Interviewer: The target is a TcpQ domain-containing protein from Xanthomonadaceae.

Target sequence: MNHFAAAPEVIPLQQAYLFQASPADGTLKNMLSRWARDSRMSLSYLHSNDYTLYAPVADIHTTNLQAAVSALTDAYAQQGVSITADGSQIVVRAATAASAELED

Starting minibinder: SEAEFRELFEREFGEDLEEAEELFLQGKIEKMKKKFEEIFKKAEERFADDKNLANRFIQSIKFPYDWYIRQHLLQ

Predicted starting complex, target first:
């Protein structure tokens, strides 16, 4: 055999979008606007505040949108931010602390 | 307020962070790390009398640092 014995390189049938922050984003709202635009989704930013990106956000690196928004909700939970997504939009809301904690 | 924090962060650290980014883009990773050490020290000294505020700035500075390190290790 004249090549790797390992499995062939996997090339996705569709290019997967990588959800990650970038220093150029600057804020949570700007980053989510970029994620929505690049994924052909809409952003409903219904929280009254925007937030600086900070250390835990740098660890987000995934092609799974649900994992990304869950990690962001965890990162901003103390600020009362809840982030959800479906196939068409990302929604940012004020979190209800008791309900958000019980649902997890 | 969050707007006041963002304005102060940019005013205090914006130029330093741009310099660090330039070092990263030039592939000068060790110089970039040294620049970030200076920025972290500046934040600790500038806000020494308010540990919560100092930590907020440190976490916001740490975000691009951790991102640049991750990109470097992935190469």
């Amino acid at each position: 055999m004249n090549h790797f014995a390992a499995a062939p390189e996997v090339i996705p049938l569709q290019q997967a979008y990588l959800f990650q922050a970038s220093p150029a984003d600057g804020t949570l709202k700007n980053m989510l606007s970029r994620w929505a635009r690049d994924s052909r989704m809409s952003l409903s930013y219904l929280h009254s505040n925007d937030y600086t990106l900070y250390a835990p956000v740098a660890d987000i690196h995934t092609t799974n949108l649900q994992a990304a928004v869950s990690a962001l909700t965890d990162a901003y939970a103390q600020q009362g931010v809840s982030i959800t997504a479906d196939g068409s939009q990302i929604v940012v809301r004020a979190a209800t602390a008791a309900s958000a904690e019980l649902e997890d | 307020s969050e707007a006041e924090f963002r304005e102060l962060f940019e005013r205090e650290f914006g130029e330093d962070l741009e310099e660090a980014e330039e070092l990263f883009l030039q592939g000068k990773i060790e110089k970039m790390k040294k620049k970030f050490e200076e920025i972290f020290k500046k934040a600790e000294e500038r806000f020494a009398d308010d540990k919560n505020l100092a930590n907020r700035f440190i976490q916001s500075i740490k975000f691009p640092y951790d991102w640049y390190i991750r990109q470097h290790l992935l190469q």

Designer: All structures and outcomes here are computed by comparing modelled interfaces, not measured.

Interviewer: What happens with the binder's glutamate 2 to serine, tyrosine 68 to arginine and arginine 70 to methionine?

Designer: The variant is predicted to weaken binding, and has no reliable pose. Originally, Glu2 rests on target Tyr51 and Tyr68 on target Pro23, while Arg70 hydrogen-bonds to the target's Ala58 backbone and forms a salt bridge with its Asp59. Methionine can make neither polar link, though any replacement could be responsible.

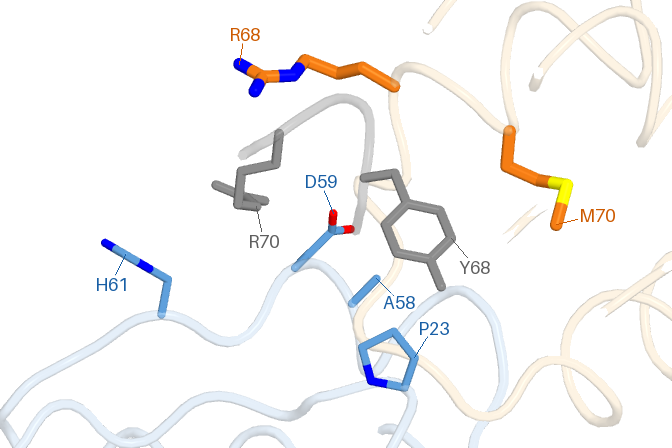
Arginine 70 to methionine and tyrosine 68 to arginine on the earlier pose, with old side chains gray, new ones orange, and target Pro23, Ala58 and Asp59 blue. Only one of the repeated predictions is pictured each time, with dashes for its possible hydrogen bonds; only those that persist from model to model count as bonds in the text.

Interviewer: And glutamine 59 to tyrosine, arginine 70 to tryptophan and glutamine 71 to alanine?

Designer: These are predicted to impair binding, leaving the placement uncertain. Binder Gln59 lies against target Tyr54 and bonds backbone to backbone with Ala55, where a bulky ring may fit poorly. The salt bridge is again impossible, while Gln71 only grazed target Gln20.

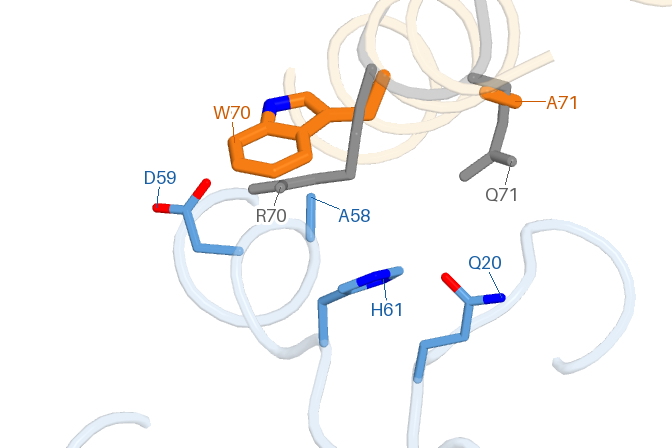
Arginine 70 to tryptophan and glutamine 71 to alanine on the earlier pose, near target Gln20 and Asp59.

Interviewer: What about arginine 6 to lysine alone?

Designer: It is predicted to weaken binding, and no dependable complex emerges. Arg6, in the binder's first helix, hydrogen-bonds to the backbone of target Asp50. Lysine keeps the charge, so arginine's reach and shape probably matter in this pose.

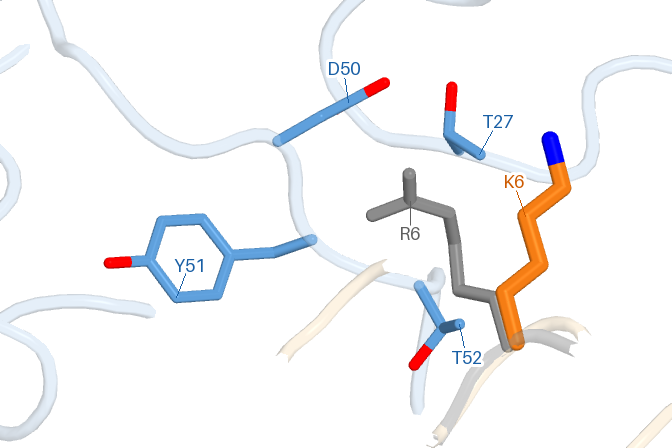
Arginine 6 to lysine near target Asp50 and Thr52.

Interviewer: Glutamate 2 to threonine, phenylalanine 63 to leucine and arginine 70 to phenylalanine?

Designer: Together they are predicted to impair binding, with no convincing pose. Phe63, in the binder's third helix, nestles among target Ala21, Ser22, Pro23, Leu53, Tyr54, Val57 and Ala58. Leucine may underfill that pocket, but two other contact residues change too.

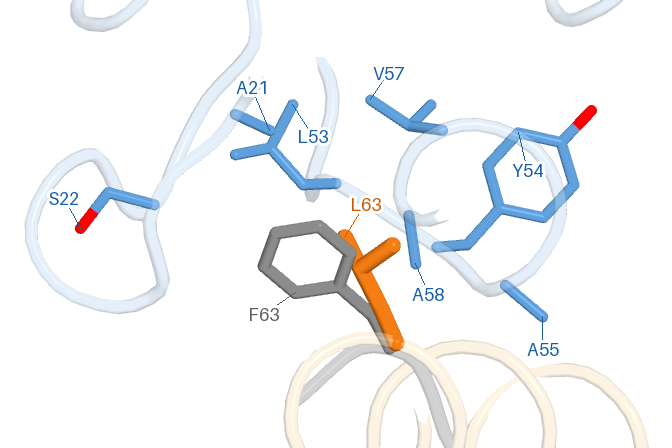
Phenylalanine 63 to leucine on the earlier pose, near target Leu53 and Val57.

Interviewer: Arginine 6 to histidine, phenylalanine 63 to isoleucine and tryptophan 67 to isoleucine?

Designer: This combination is predicted to weaken binding, and its position is unresolved. Besides altering Arg6 and Phe63, it removes Trp67, which covers target Ser22 and Pro23 and hydrogen-bonds to the Ala21 backbone. Isoleucine offers neither a flat face nor a side-chain donor.

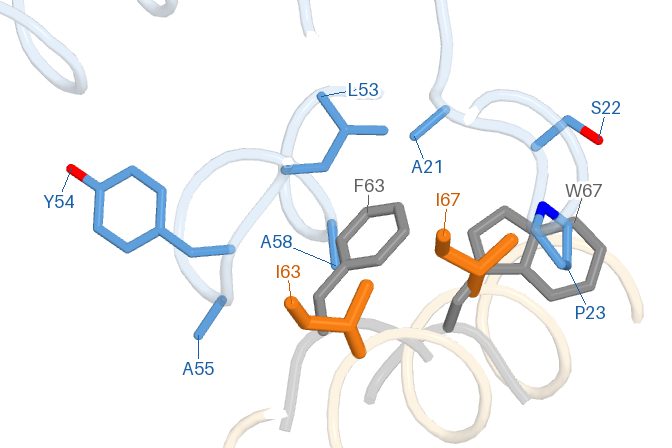
Phenylalanine 63 and tryptophan 67 to isoleucine, near target Ala21, Pro23 and Leu53.

Interviewer: And phenylalanine 63 to leucine by itself?

Designer: That alone is predicted to impair binding and leaves no trustworthy pose. Hydrophobicity apparently isn't enough for this pocket.

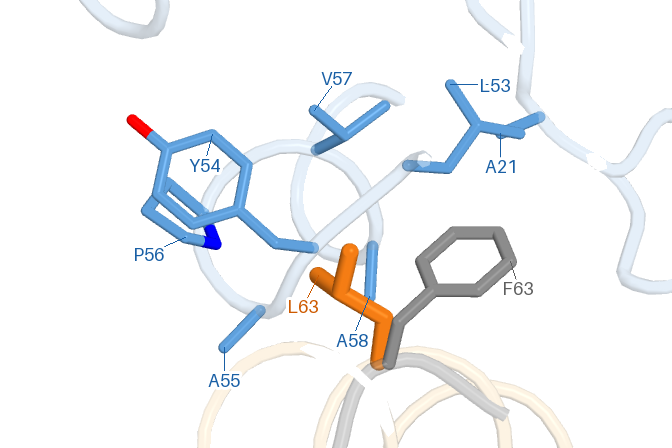
Phenylalanine 63 to leucine on the earlier pose, near target Ala21, Leu53 and Ala58.

Interviewer: Glutamate 2 to valine, arginine 6 to glycine and aspartate 66 to alanine?

Designer: Predicted binding stays about the same, though the binder shifts. Val2 meets target Asp50 instead of Tyr51, Gly6 merely brushes Asn30, and position 66 loses its faint contact. Binder Gln59 and Lys62 leave target Ala55, while binder Phe5 gains Thr27 and Trp67 gains packing on Gln20 and Ala21, perhaps compensating. The starting sequence remains the working design.

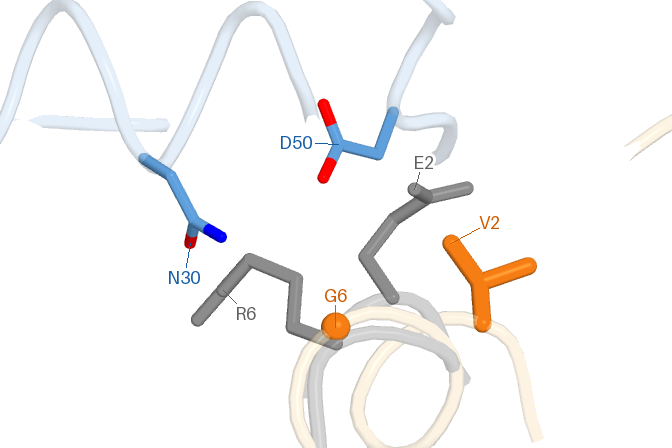
Arginine 6 to glycine and glutamate 2 to valine near target Asn30 and Asp50, with the old binder on the new pose.

Interviewer: Phenylalanine 5 to serine, glutamine 59 to methionine and phenylalanine 63 to aspartate?

Designer: The variant is predicted to weaken binding and cannot be placed reliably. It removes the Phe5 ring from target Thr52 and puts a charge where Phe63 occupied a largely nonpolar pocket. Either could be costly.

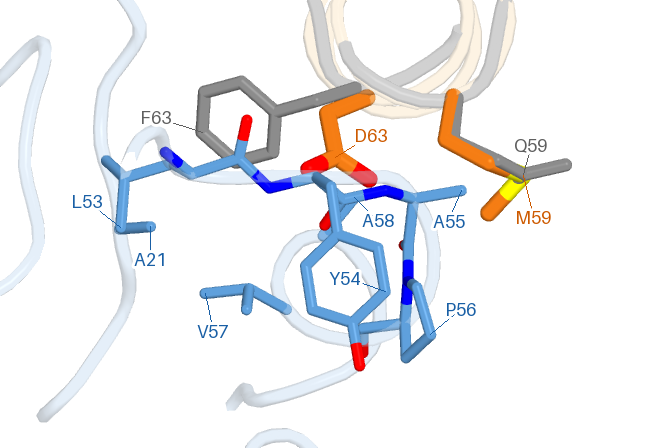
Phenylalanine 63 to aspartate and glutamine 59 to methionine on the earlier pose, near target Leu53 and Tyr54.

Interviewer: Glutamate 2 to valine, tyrosine 68 to glutamate and leucine 74 to tyrosine?

Designer: These are predicted to impair binding, without a settled pose. Val2 was tolerated in another combination and Leu74 hardly reaches target His61, so I suspect the loss of Tyr68's ring against target Pro23.

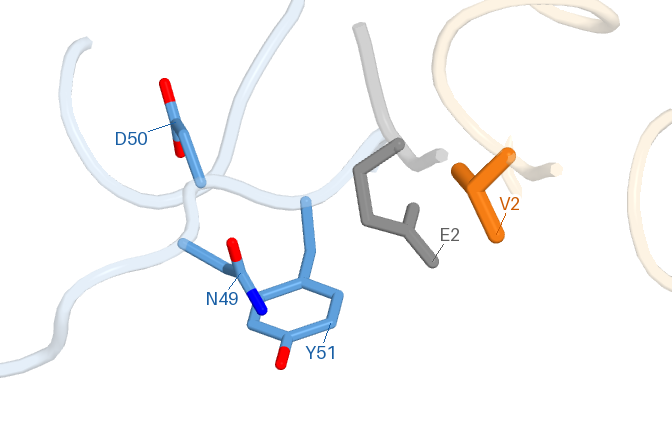
Glutamate 2 to valine on the earlier pose, near target Asp50 and Tyr51.

Interviewer: Phenylalanine 63 to tyrosine, tryptophan 67 to phenylalanine and tyrosine 68 to phenylalanine?

Designer: Although all stay aromatic, they are predicted to weaken binding, and the pose is doubtful. All three originals touch target Pro23. The pocket may not accommodate a hydroxyl at 63, but the effects cannot be separated.

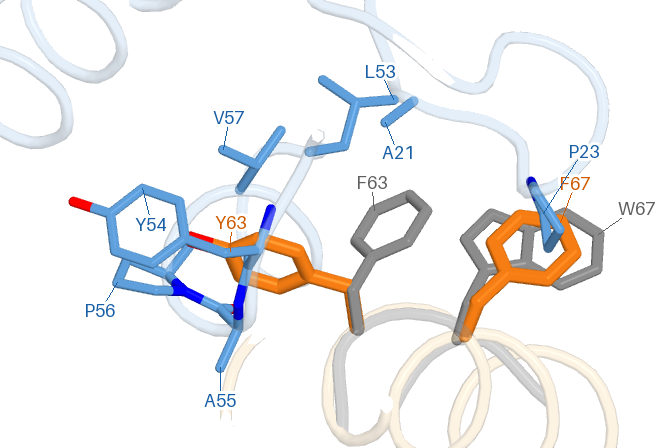
Phenylalanine 63 to tyrosine and tryptophan 67 to phenylalanine on the earlier pose, near target Pro23 and Leu53.

Interviewer: Arginine 6 to leucine, serine 60 to glycine and phenylalanine 63 to tryptophan?

Designer: This set is predicted to impair binding, with no clear docking position. Leucine cannot make Arg6's hydrogen bond, and tryptophan may crowd the pocket. Ser60 only skims target Thr52 through Tyr54, but glycine could loosen the helix.

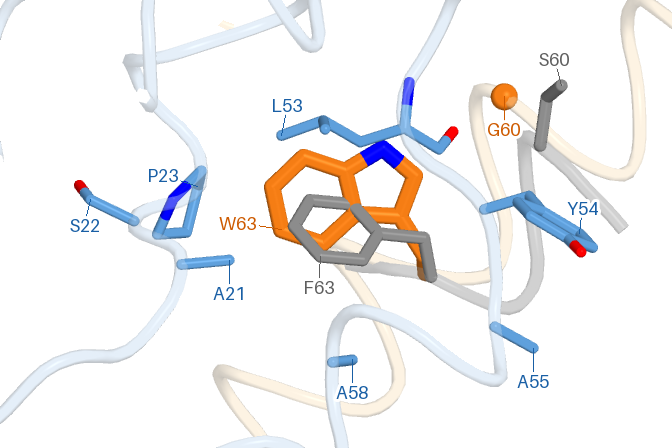
Phenylalanine 63 to tryptophan and serine 60 to glycine, near target Leu53 and Tyr54.

Interviewer: Tyrosine 68 to lysine?

Designer: The replacement is predicted to weaken binding and yields no reliable arrangement. Aromatic rings stack well on proline, so a flexible, charged chain probably covers target Pro23 poorly.

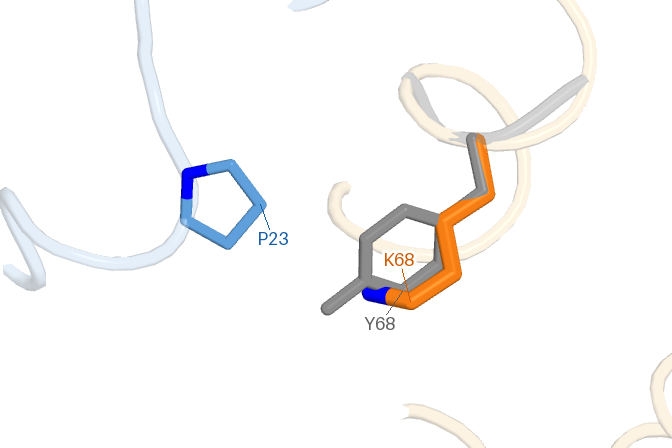
Tyrosine 68 to lysine beside target Pro23.

Interviewer: Tryptophan 67 to tyrosine?

Designer: This is predicted to strengthen binding and becomes the working design. Tyr67 gives up the hydrogen bond to target Ala21 but lies against Ala21, Ser22 and Pro23. Meanwhile, target Thr52 gains packing from binder Arg6 and a hydrogen bond from Ser60. The smaller ring may let the binder seat better.

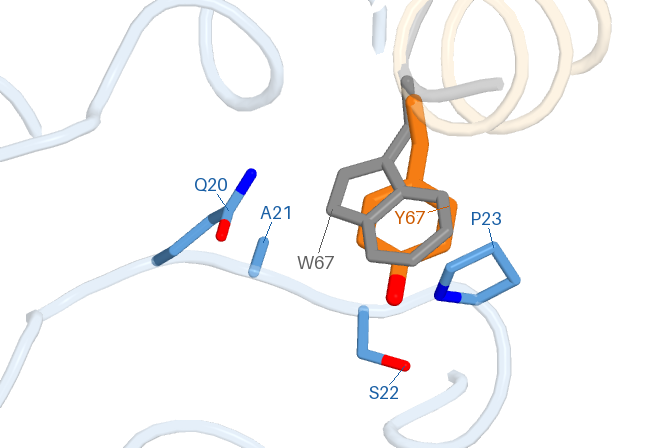
Tryptophan 67 to tyrosine beside target Ala21, Ser22 and Pro23.

Interviewer: Now phenylalanine 63 to isoleucine?

Designer: It is predicted to impair binding. Ile63 keeps target Ala21, Leu53, Val57 and Ala58 but loses Ser22, Pro23 and Tyr54, suggesting that the ring is needed to span the pocket. Despite some new contacts, the binder's Arg6 and Ser60 hydrogen bonds disappear, and its Asp66 approaches the like-charged target Asp59.

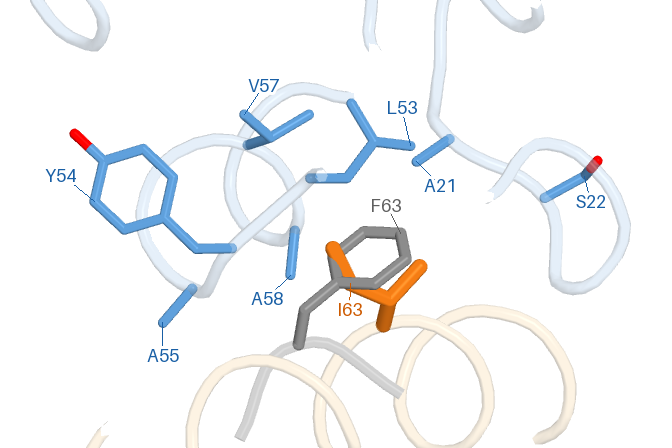
Phenylalanine 63 to isoleucine among target Ala21, Leu53 and Val57.

Interviewer: Glutamine 59 to serine, serine 60 to alanine and aspartate 66 to leucine?

Designer: These are predicted to strengthen binding greatly, and all enter the working design. Ser59 keeps glutamine's contacts and adds another hydrogen bond to the target's Ala55 backbone. Ala60 forfeits the bond to Thr52. Leu66 rests on target Ala58, which aspartate scarcely reached, and removes a negative charge near target Asp59. Both gains are plausible, but neither is isolated.

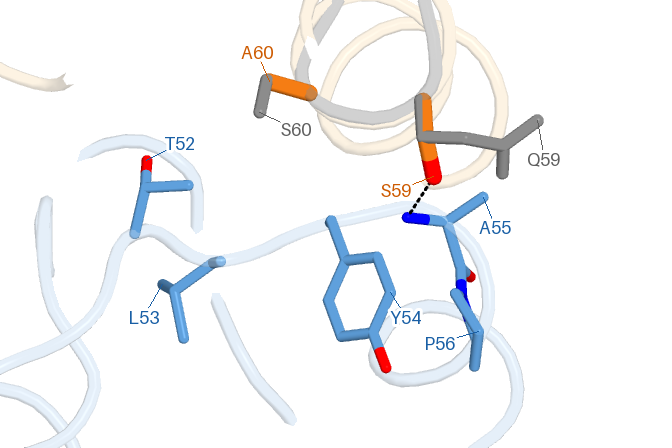
Glutamine 59 to serine and serine 60 to alanine, near target Thr52, Tyr54 and Ala55.

Interviewer: Lysine 31 to glutamate, asparagine 52 to lysine and proline 64 to phenylalanine?

Designer: Predicted binding is essentially unchanged, so the working design stays. Binder positions 31 and 52 make no lasting target contact, and Phe64 touches target Pro23 as proline did.

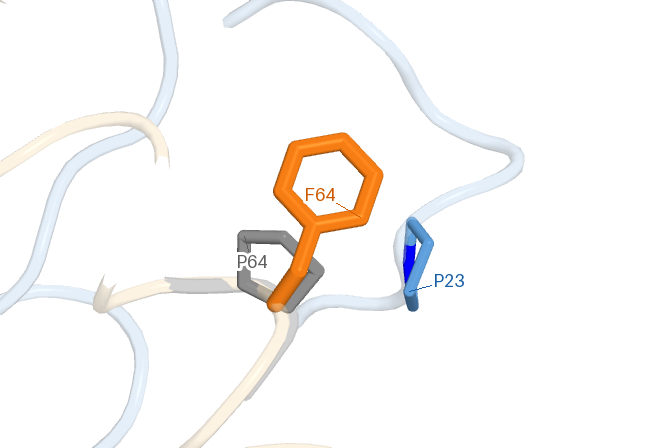
Proline 64 to phenylalanine beside target Pro23.

Interviewer: Glutamate 2 to arginine, arginine 6 to lysine and alanine 60 to valine?

Designer: The variant is predicted to weaken binding. Arg2 trades target Tyr51 for Asn49, and Val60 presses on Thr52. Lys6 loses arginine's hold on Asp50 and Thr52 and only brushes Thr27, which fits the earlier result for lysine alone.

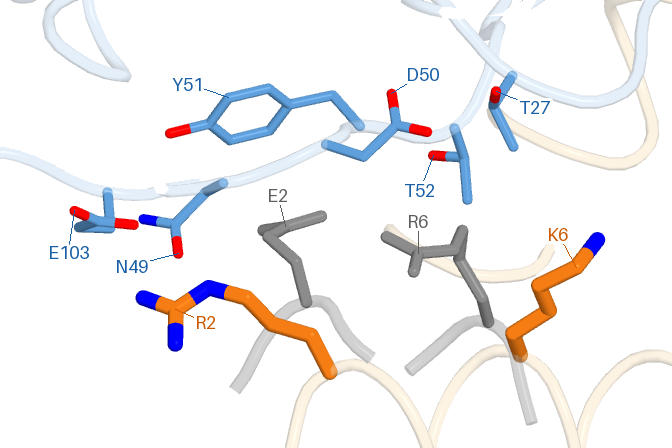
Glutamate 2 to arginine and arginine 6 to lysine, near target Thr27, Asn49 and Asp50.

Interviewer: Phenylalanine 5 to leucine, arginine 6 to lysine and leucine 66 to phenylalanine?

Designer: They are predicted to impair binding severely, and no credible pose remains. Both binder residues packed against target Thr52 change, as does the leucine on Ala58. Lysine is already suspect, but the others may contribute.

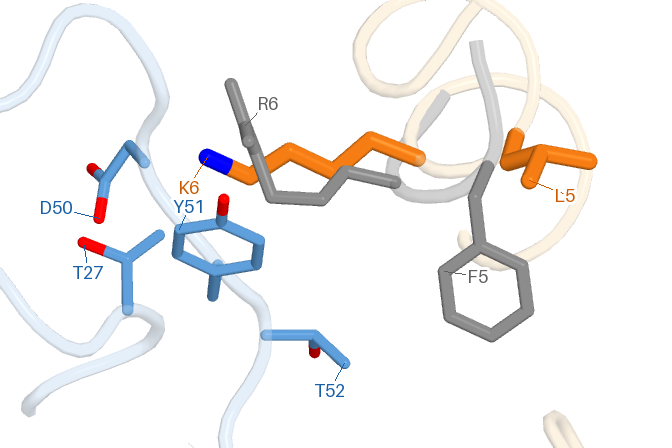
Arginine 6 to lysine and phenylalanine 5 to leucine on the earlier pose, near target Asp50 and Thr52.

Interviewer: Alanine 3 to arginine, proline 64 to phenylalanine and leucine 73 to alanine?

Designer: This variant is predicted to improve binding, and all three are kept. The contacts don't explain why: positions 3 and 73 have no steady target partner, and Phe64, still on target Pro23, also appeared in a neutral variant.

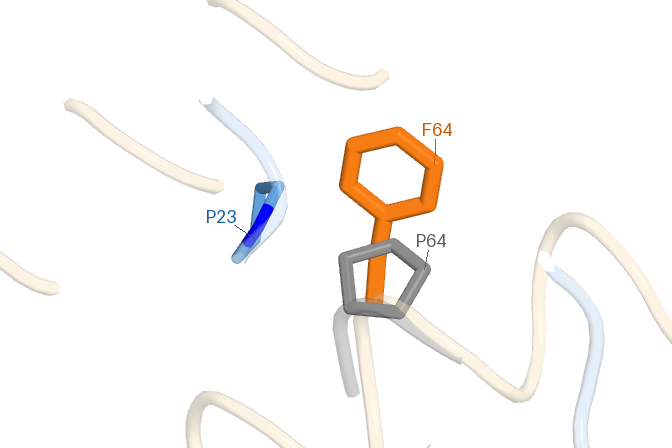
Proline 64 to phenylalanine against target Pro23.

Interviewer: Which design comes out best?

Designer: That last one, which has a confidently modelled interface and is predicted to bind far more strongly than the start.

Final sequence: SEREFRELFEREFGEDLEEAEELFLQGKIEKMKKKFEEIFKKAEERFADDKNLANRFISAIKFFYLYYIRQHALQ

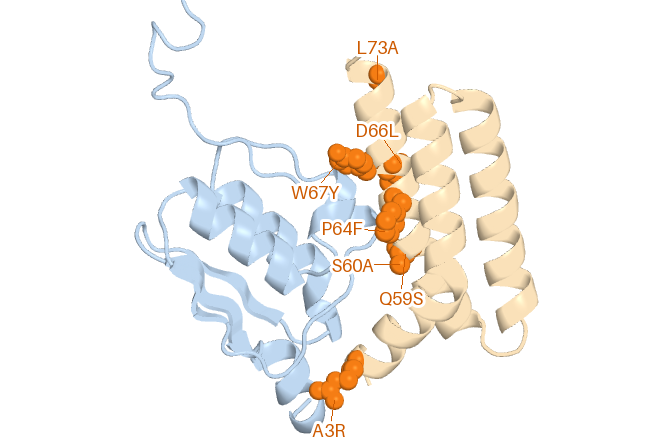
The final complex, with the target pale blue, the binder pale orange and side chains that differ from the start as orange spheres.

Interviewer: What does this target want from a binder?

Designer: The predictions favor phenylalanine at binder position 63, spanning the pocket between target Pro23, Leu53 and Val57, with tyrosines at 67 and 68 against Pro23. Position 64 accepts proline or phenylalanine. They also favor, as a group, serine at 59 bonding to the target's Ala55 backbone, alanine at 60, and leucine at 66 over target Ala55 and Ala58.

On the first helix, the favored pose has Phe5 on target Thr52 and Arg6 bonded to the Asp50 backbone. Arg70 ends up against target His61 rather than in its original salt bridge, and was never replaced alone. The clearest things to avoid are leucine or isoleucine at 63, and lysine at 6 or 68.